The starting design is a nanobody (VHH) that rests its three CDR loops and part of its framework against the strands and loops of its target, a peptidase C51 domain-containing protein from Hyphomicrobiales.

Target: MDQLAALNTPTSSTPSSNRIVGGRPAGCPSAFCGCGAALRVFGRIVPELNLAANWLRFPRTSPAPGMVAARRGHVFVLEQHVGGDVWMAYDANSGGHTTRIHARSLRGYTVVNPRGAEI

Starting design: QVQLQESGGGLVQAGGSLRLSCAASGYSVSDIDHAWYRQAPGKEREFVAAILTDGLTSYADSVKGRFTISRDNAKNTVYLQMNSLKPEDTAVYYCAAFPFATGRRVFYWGQGTQVTVSS

All structures and effects on binding described here are inferred by computation, not observed in experiments. Numbering runs sequentially along each chain and follows no antibody scheme. Residues belong to the binder unless marked as the target's.

CDR1 lies along the target's Pro15–Ser17 loop, while CDR2 meets target Asp85, Ala103, Ser105 and Arg107. Framework residues Tyr37 and Phe47 sit against target Val82–Gly84, and CDR3 reaches from the target's Pro15–Arg19 stretch to its Val82, Met88 and Ile101. Each design is built on and compared with the incumbent, the best so far, beginning with this one.

## Design 1

Q: Ser58 in CDR2 hydrogen-bonds to target Asp85, and Arg105 in CDR3 leans on target Met88. What does p.Ser58Arg + p.Arg105Gln do?

A: The design ranks worse, and the start remains the incumbent. No reliable pose emerges, and the cost cannot be divided between the two replacements.

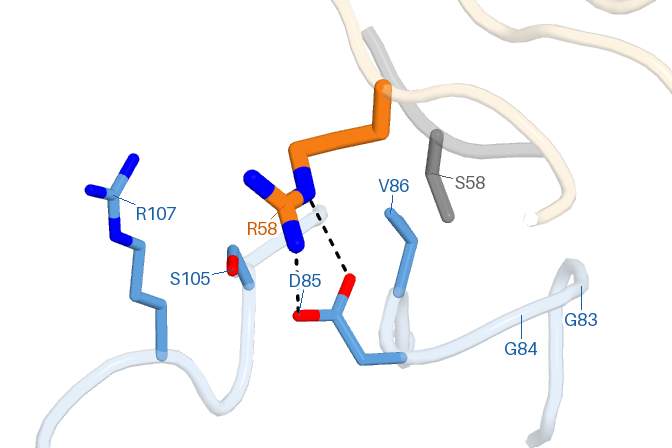
The p.Ser58Arg site, with the old side chain gray, the new one orange, and target residues including Asp85 and Arg107 blue. In every panel, a dashed line is a polar contact in that particular model; the text counts only contacts that most of the models share.

## Design 2

Q: Leu52 in CDR2 rests against target Ala103, a strand residue. How does p.Leu52Tyr fare?

A: It ranks far worse and is dropped. The complex cannot be modelled with confidence, but a rigid aromatic ring may be too large for a space that suits leucine.

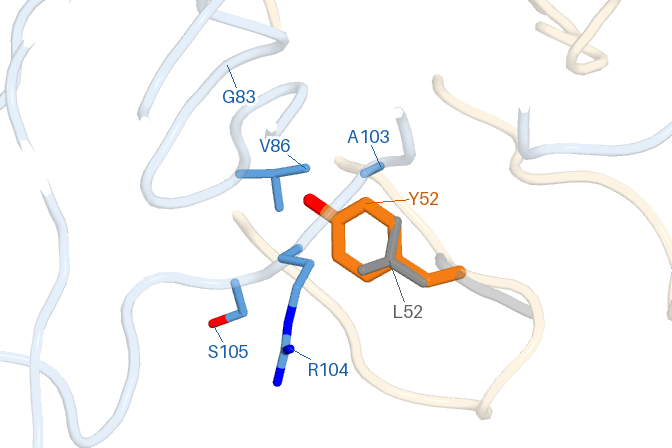
The p.Leu52Tyr variant laid onto the incumbent's pose, near target Val86, Ala103 and Ser105.

## Design 3

Q: Asp33 in CDR1 lies against target Ser17, with a backbone hydrogen bond between them, while Tyr108 in CDR3 has no steady partner. What follows from p.Asp33Glu + p.Tyr108Arg?

A: The pair is predicted to diminish binding and is not kept. Its pose is uncertain. Glutamate's extra carbon might disturb the fit at target Ser17, though the arginine could equally be responsible.

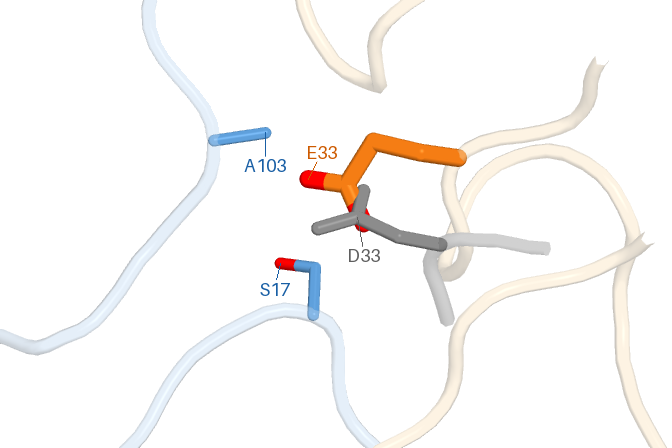
The p.Asp33Glu replacement beside target Ser17 and Ala103.

## Design 4

Q: Thr57 in CDR2 makes a backbone hydrogen bond to target Arg107. Does p.Thr57Val change the ranking?

A: It ranks about the same, so the incumbent stays. The pose shifts but the bond survives, which suggests that threonine's hydroxyl adds little to a main-chain contact.

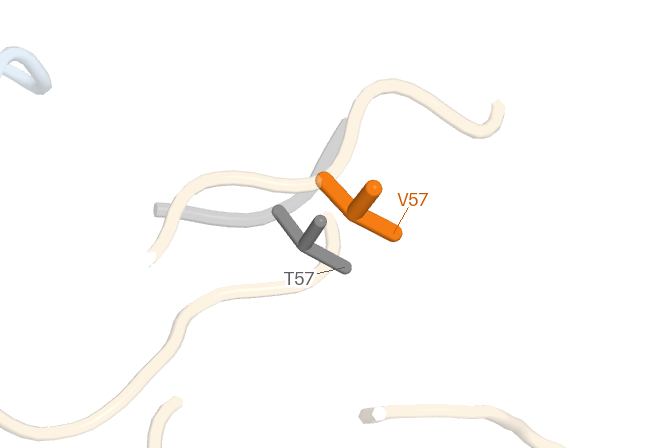
The p.Thr57Val site, with no target residue near enough to be drawn.

## Design 5

Q: What happens with p.Ser58Arg alone, at the serine that bonds to target Asp85?

A: This design ranks far worse and is set aside. It yields no dependable pose. Arginine looks like a natural partner for aspartate, but opposite charges probably help little where only a short side chain fits.

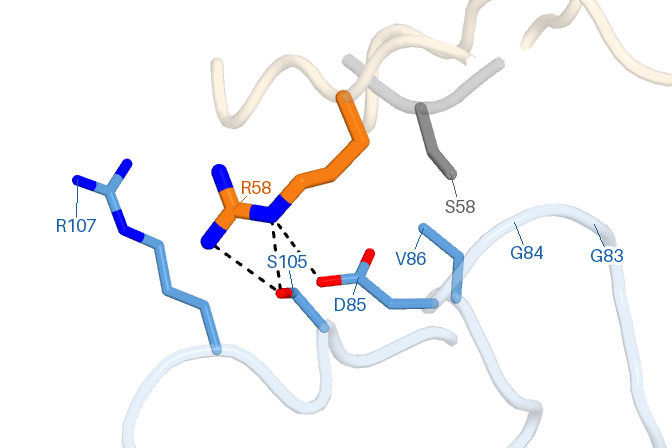
The p.Ser58Arg replacement among target Asp85, Val86 and Arg107.

## Design 6

Q: Gly103 in CDR3 offers a backbone hydrogen bond to target Arg19. Where does p.Gly103Tyr land?

A: It ranks worse, and glycine stays. The new contacts are unresolved. Glycine allows backbone angles that other residues resist, so tyrosine may distort the loop or simply crowd it.

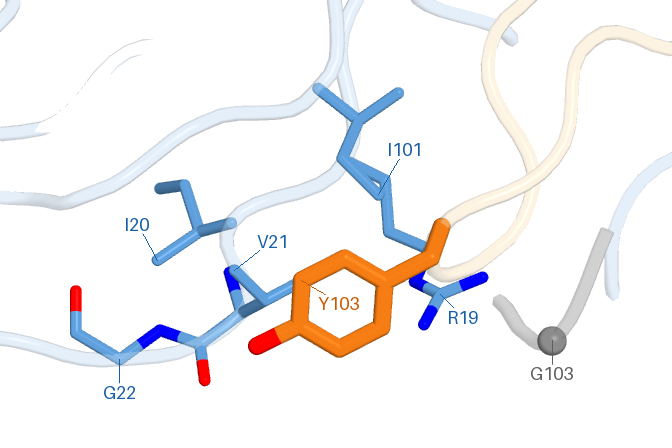
The p.Gly103Tyr variant laid onto the incumbent's pose, near target Arg19 and Ile101.

## Design 7

Q: In CDR1, Asp31 grazes target Ser16 and Ser17, and Ile32 sits against target Pro15 and Ser16. What comes of p.Asp31Tyr + p.Ile32Pro?

A: Predicted binding is greatly diminished, and neither replacement is retained. No convincing pose is found. Proline could bend CDR1 away from the target loop, but its effect is not separated from the tyrosine's.

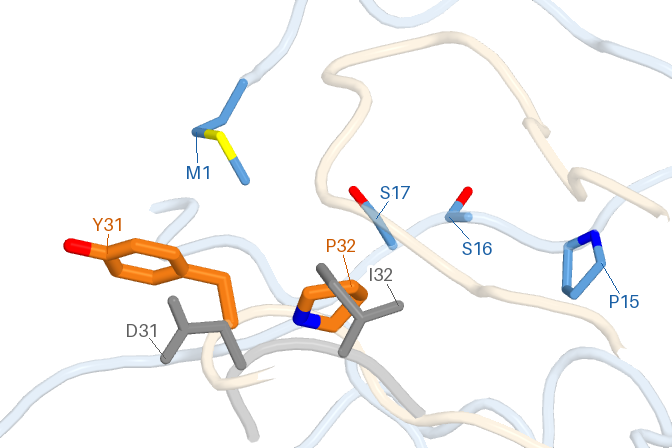
The p.Asp31Tyr + p.Ile32Pro pair beside target Pro15, Ser16 and Ser17.

## Design 8

Q: Arg105 lies against target Met88. How does p.Arg105Leu compare?

A: It ranks better and becomes the incumbent. Leu105 touches target Met88 and Gln80 and makes a backbone hydrogen bond to the latter. A compact nonpolar side chain plausibly suits the methionine better than a long charged one.

The pose also shifts. Asp31 and Phe98 gain backbone hydrogen bonds with target Ser17, while Phe100 leaves target Asn18 and Gly103 loses its bond to target Arg19.

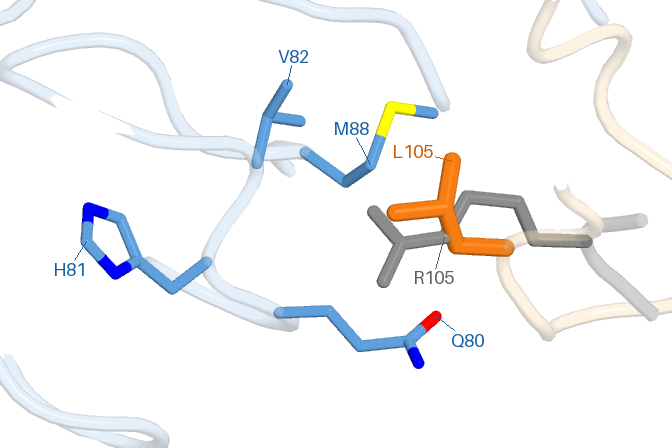
The p.Arg105Leu site, with the old binder laid onto the new pose, near target Gln80, Val82 and Met88.

## Design 9

Q: With Leu105 in place, Ser58 still bonds to target Asp85. What is the effect of p.Ser58Asn?

A: The design ranks far worse, so serine stays. Its placement on the target is uncertain. Asparagine can also donate hydrogen bonds, so polarity alone seems insufficient without serine's size and geometry.

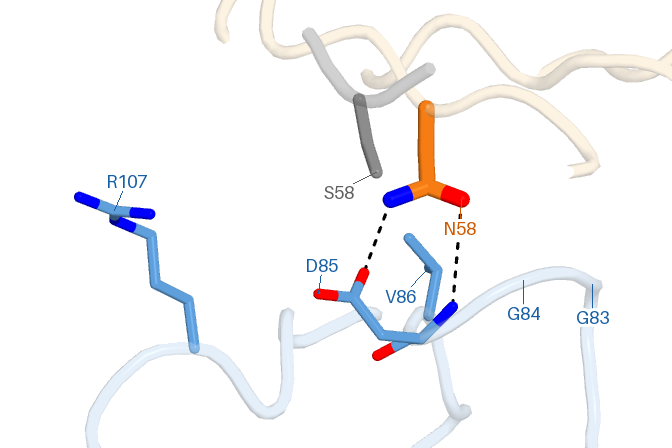
The p.Ser58Asn replacement near target Gly84, Asp85 and Arg107.

## Design 10

Q: Leu56 in CDR2 rests on target Ser105. What does p.Leu56Phe bring?

A: It is predicted to diminish binding and is not adopted. Phenylalanine still meets target Ser105, in a shifted pose. The ring apparently adds bulk without finding a useful partner on this polar patch.

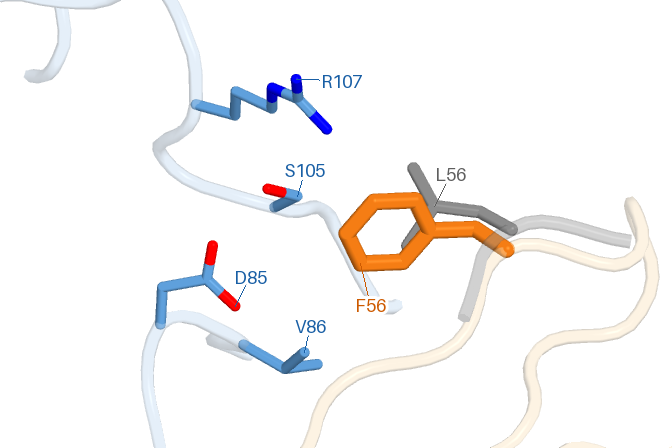
The p.Leu56Phe replacement beside target Ser105 and Arg107.

## Design 11

Q: And if the same leucine on target Ser105 takes a charge, through p.Leu56Glu?

A: The ranking is essentially unchanged, and the incumbent holds. Glu56 forms a salt bridge with target Arg107. That gain may be offset by the lost leucine packing and the cost of stripping water from charged groups.

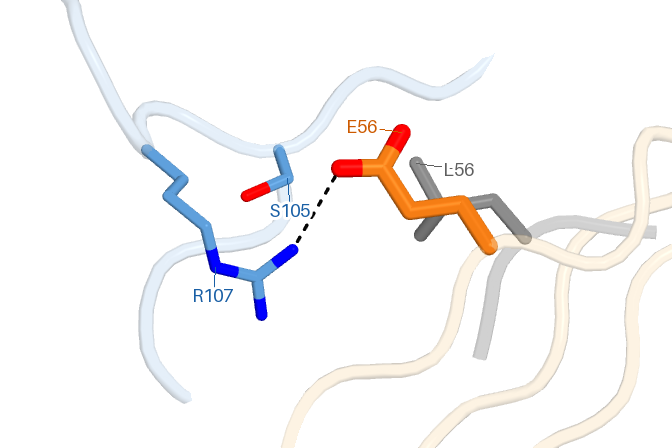
The p.Leu56Glu replacement with target Ser105 and Arg107.

## Design 12

Q: How does p.Ser58Tyr do, putting a ring-borne hydroxyl where serine bonds to target Asp85?

A: It ranks worse and is discarded. There is no trustworthy pose to inspect, but tyrosine holds its hydroxyl much farther from the backbone, probably too far to reproduce the bond.

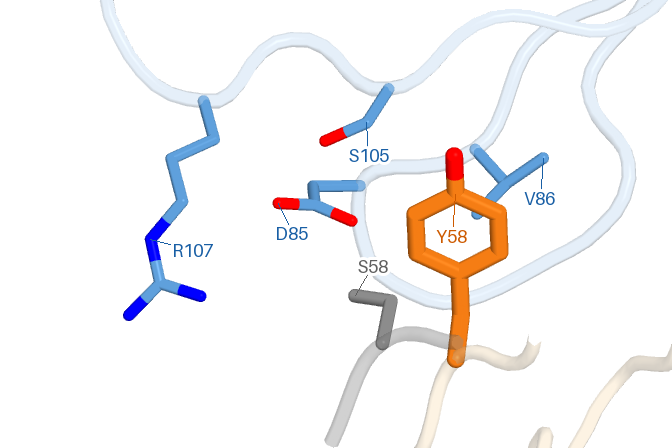
The p.Ser58Tyr replacement near target Asp85, Val86 and Arg107.

## Design 13

Q: Ala50 in CDR2 only brushes target Val86. What results from p.Ala50Tyr?

A: The design ranks far worse, and alanine stays. The binder finds no well-defined position. A light contact need not mean spare room, and alanine may be what lets the surfaces approach closely.

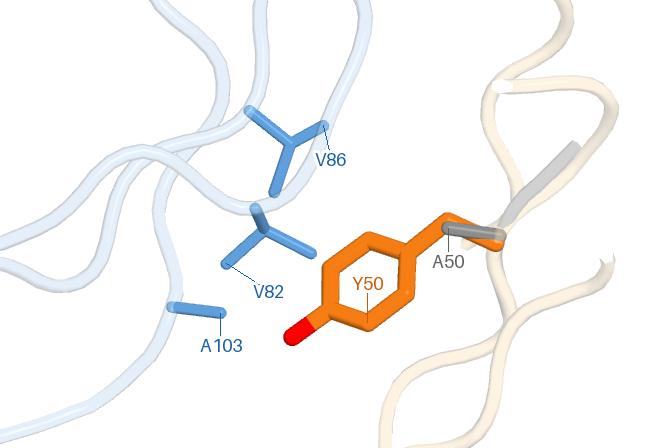
The p.Ala50Tyr replacement among target Val82, Val86 and Ala103.

## Design 14

Q: Asp31 now shares a main-chain hydrogen bond with target Ser17, and Ser58 bonds to target Asp85. What about p.Asp31Tyr + p.Ser58Asn?

A: Together they are predicted to diminish binding sharply, and the incumbent stands. No reliable pose results. Asn58 is already very costly alone, so this says little about Tyr31.

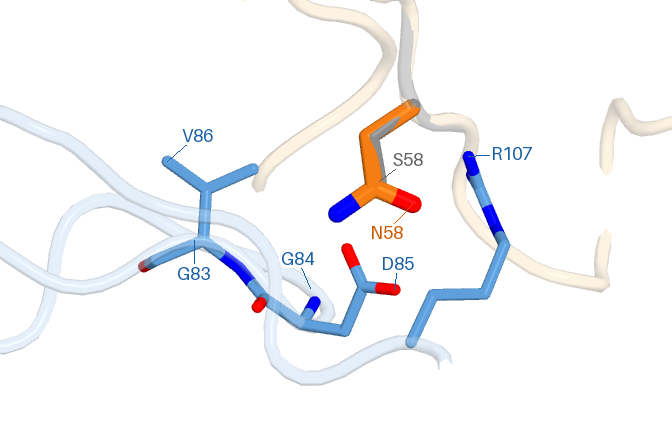
The p.Ser58Asn site, with the variant laid onto the incumbent's pose, near target Asp85 and Arg107.

## Design 15

Q: Phe100 in CDR3 contacts target Arg19, Met88 and Ile101 and shares a main-chain hydrogen bond with target Ser16. How does p.Phe100Asp fare?

A: It is predicted to boost binding and joins Leu105 in the new incumbent. Asp100 only skims target Thr14, Pro15 and Ser16, while the pose shifts and Phe98 gains contact with target Met88. Removing one ring may let the other settle, but the contacts do not fully explain the gain.

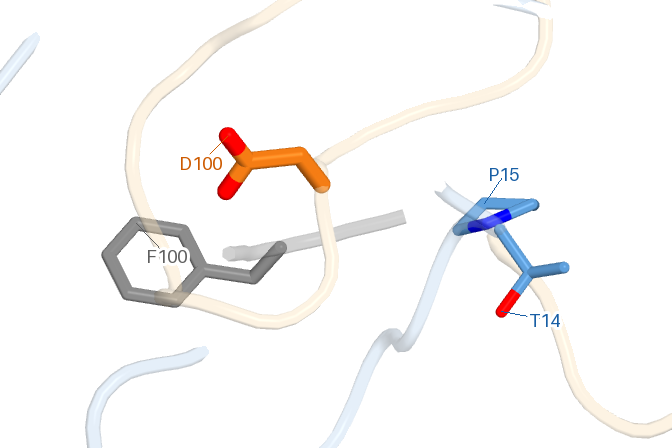
The p.Phe100Asp site, with the old binder laid onto the new pose, near target Thr14 and Pro15.

## Design 16

Q: Leu56 rests on target Ser105. Pro99 in CDR3 now touches target Ser16 and Met88, sharing a main-chain hydrogen bond with that serine. What does p.Leu56Asp + p.Pro99Leu do?

A: The design ranks better, and both replacements are carried forward. Asp56 forms a salt bridge with target Arg107, and Leu99 lies against target Ser16 and Ser17. In the shifted pose, Thr53 hydrogen-bonds to target Asn18, Phe98 reaches target Ala103, and Asp100 forms a salt bridge with target Arg19.

Releasing proline's constraint may let CDR3 rearrange, and aspartate may suit the nearby arginine. Neither is tested alone, and Glu56 reaches the same arginine without improving the ranking.

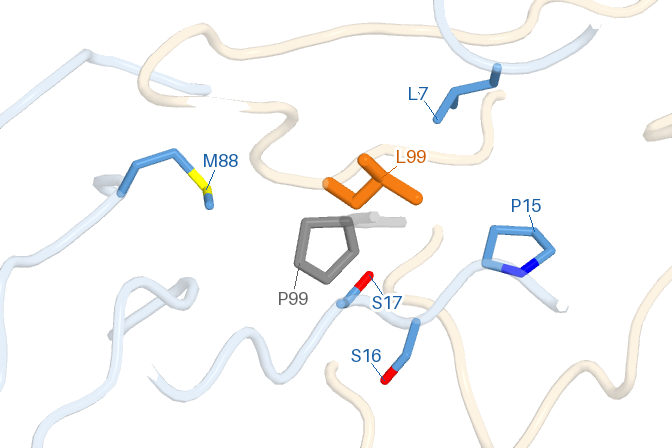
The p.Pro99Leu replacement near target Ser16, Ser17 and Met88.

## Design 17

Q: Asp56 pairs with target Arg107, while Gly103 lightly touches target Arg19 and Gln80. Where does p.Asp56Gln + p.Gly103Thr rank?

A: It ranks far worse and is not kept. Gln56 makes a hydrogen bond to target Arg107 in place of the salt bridge, and Thr103 merely grazes target Arg19. As the pose moves, Ile32 meets target Ser17, and Asp100 and Ala101 gain backbone bonds to target Ser16 and Arg19, respectively.

However, Asp31 loses its bond to target Ser17, Thr53 its bond to target Asn18, and Phe98 its contact with target Ala103. Losing the charge, the glycine or both could be responsible.

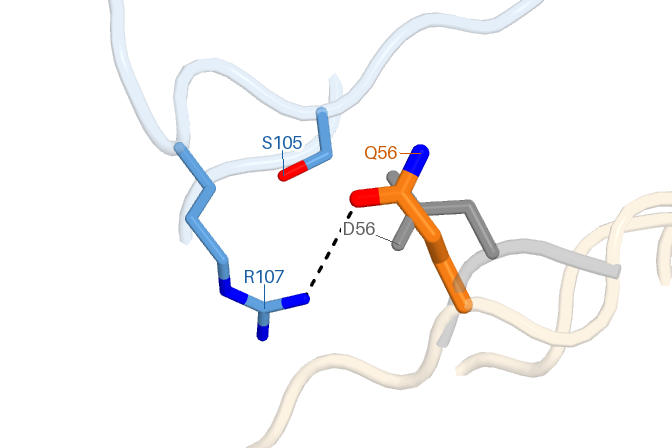
The p.Asp56Gln replacement beside target Ser105 and Arg107.

## Design 18

Q: From the same Asp56 salt bridge and faint Gly103 contacts, what does p.Asp56Leu + p.Gly103Asp produce?

A: It is predicted to diminish binding greatly, leaving the incumbent in place. Leu56 returns to target Ser105, and the pose shifts. Asp103 and Thr102 make backbone bonds to target Arg19, Asp100 makes one to target Ser16, and Leu105 touches target Ser17.

The same Asp31, Thr53 and Phe98 contacts disappear as in the previous design. This suggests that the new contacts cannot make up for the lost arrangement, though neither replacement can be singled out.

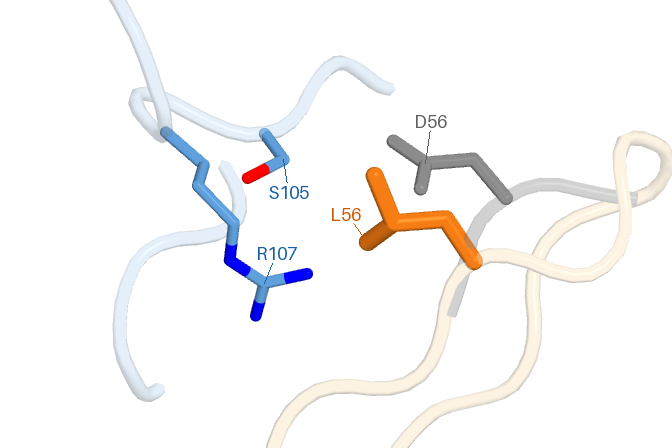
The p.Asp56Leu replacement beside target Ser105 and Arg107.

## What the predictions favor

The best overall is design 16, which carries p.Leu56Asp + p.Pro99Leu + p.Phe100Asp + p.Arg105Leu. It ranks far better than the start, and its interface is confidently predicted.

Final design: QVQLQESGGGLVQAGGSLRLSCAASGYSVSDIDHAWYRQAPGKEREFVAAILTDGDTSYADSVKGRFTISRDNAKNTVYLQMNSLKPEDTAVYYCAAFLDATGRLVFYWGQGTQVTVSS

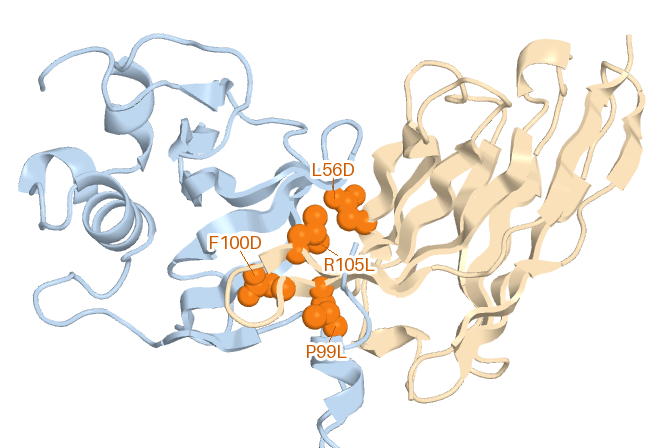
The whole final complex, with the target pale blue, the binder pale orange, and side chains that differ from the start as orange spheres.

The predictions favor nonpolar side chains over the target's strands. Phe98 and Leu105 cover target Val82 and Met88, Phe107 adds to the cover on that valine, and Leu52 sits on target Ala103 and Arg104. Nearby, Tyr37 bonds to the backbone of target Val82, and Phe47 lies over target Gly83 and Gly84. The target's Pro15–Asn18 loop is held by hydrogen bonds from Asp31, Asp33, Thr53 and Phe98, mostly involving backbone, and by packing from Tyr27, Ile32 and Leu99.

Acidic side chains face the target's arginines in the favored design, Asp56 at target Arg107 and Asp100 at target Arg19. Leu105 and Asp100 each improve the ranking as single replacements, whereas Asp56 and Leu99 are supported only as a pair. Position 58 favors a small hydroxyl for target Asp85, with serine outranking arginine, asparagine and tyrosine. Position 57, which works through its backbone, accepts valine as well as threonine.

The predictions argue against adding aromatic bulk at binder positions 50, 52, 56, 58 and 103. They also favor keeping Gly103 and the existing CDR1, although most of that evidence comes from paired replacements.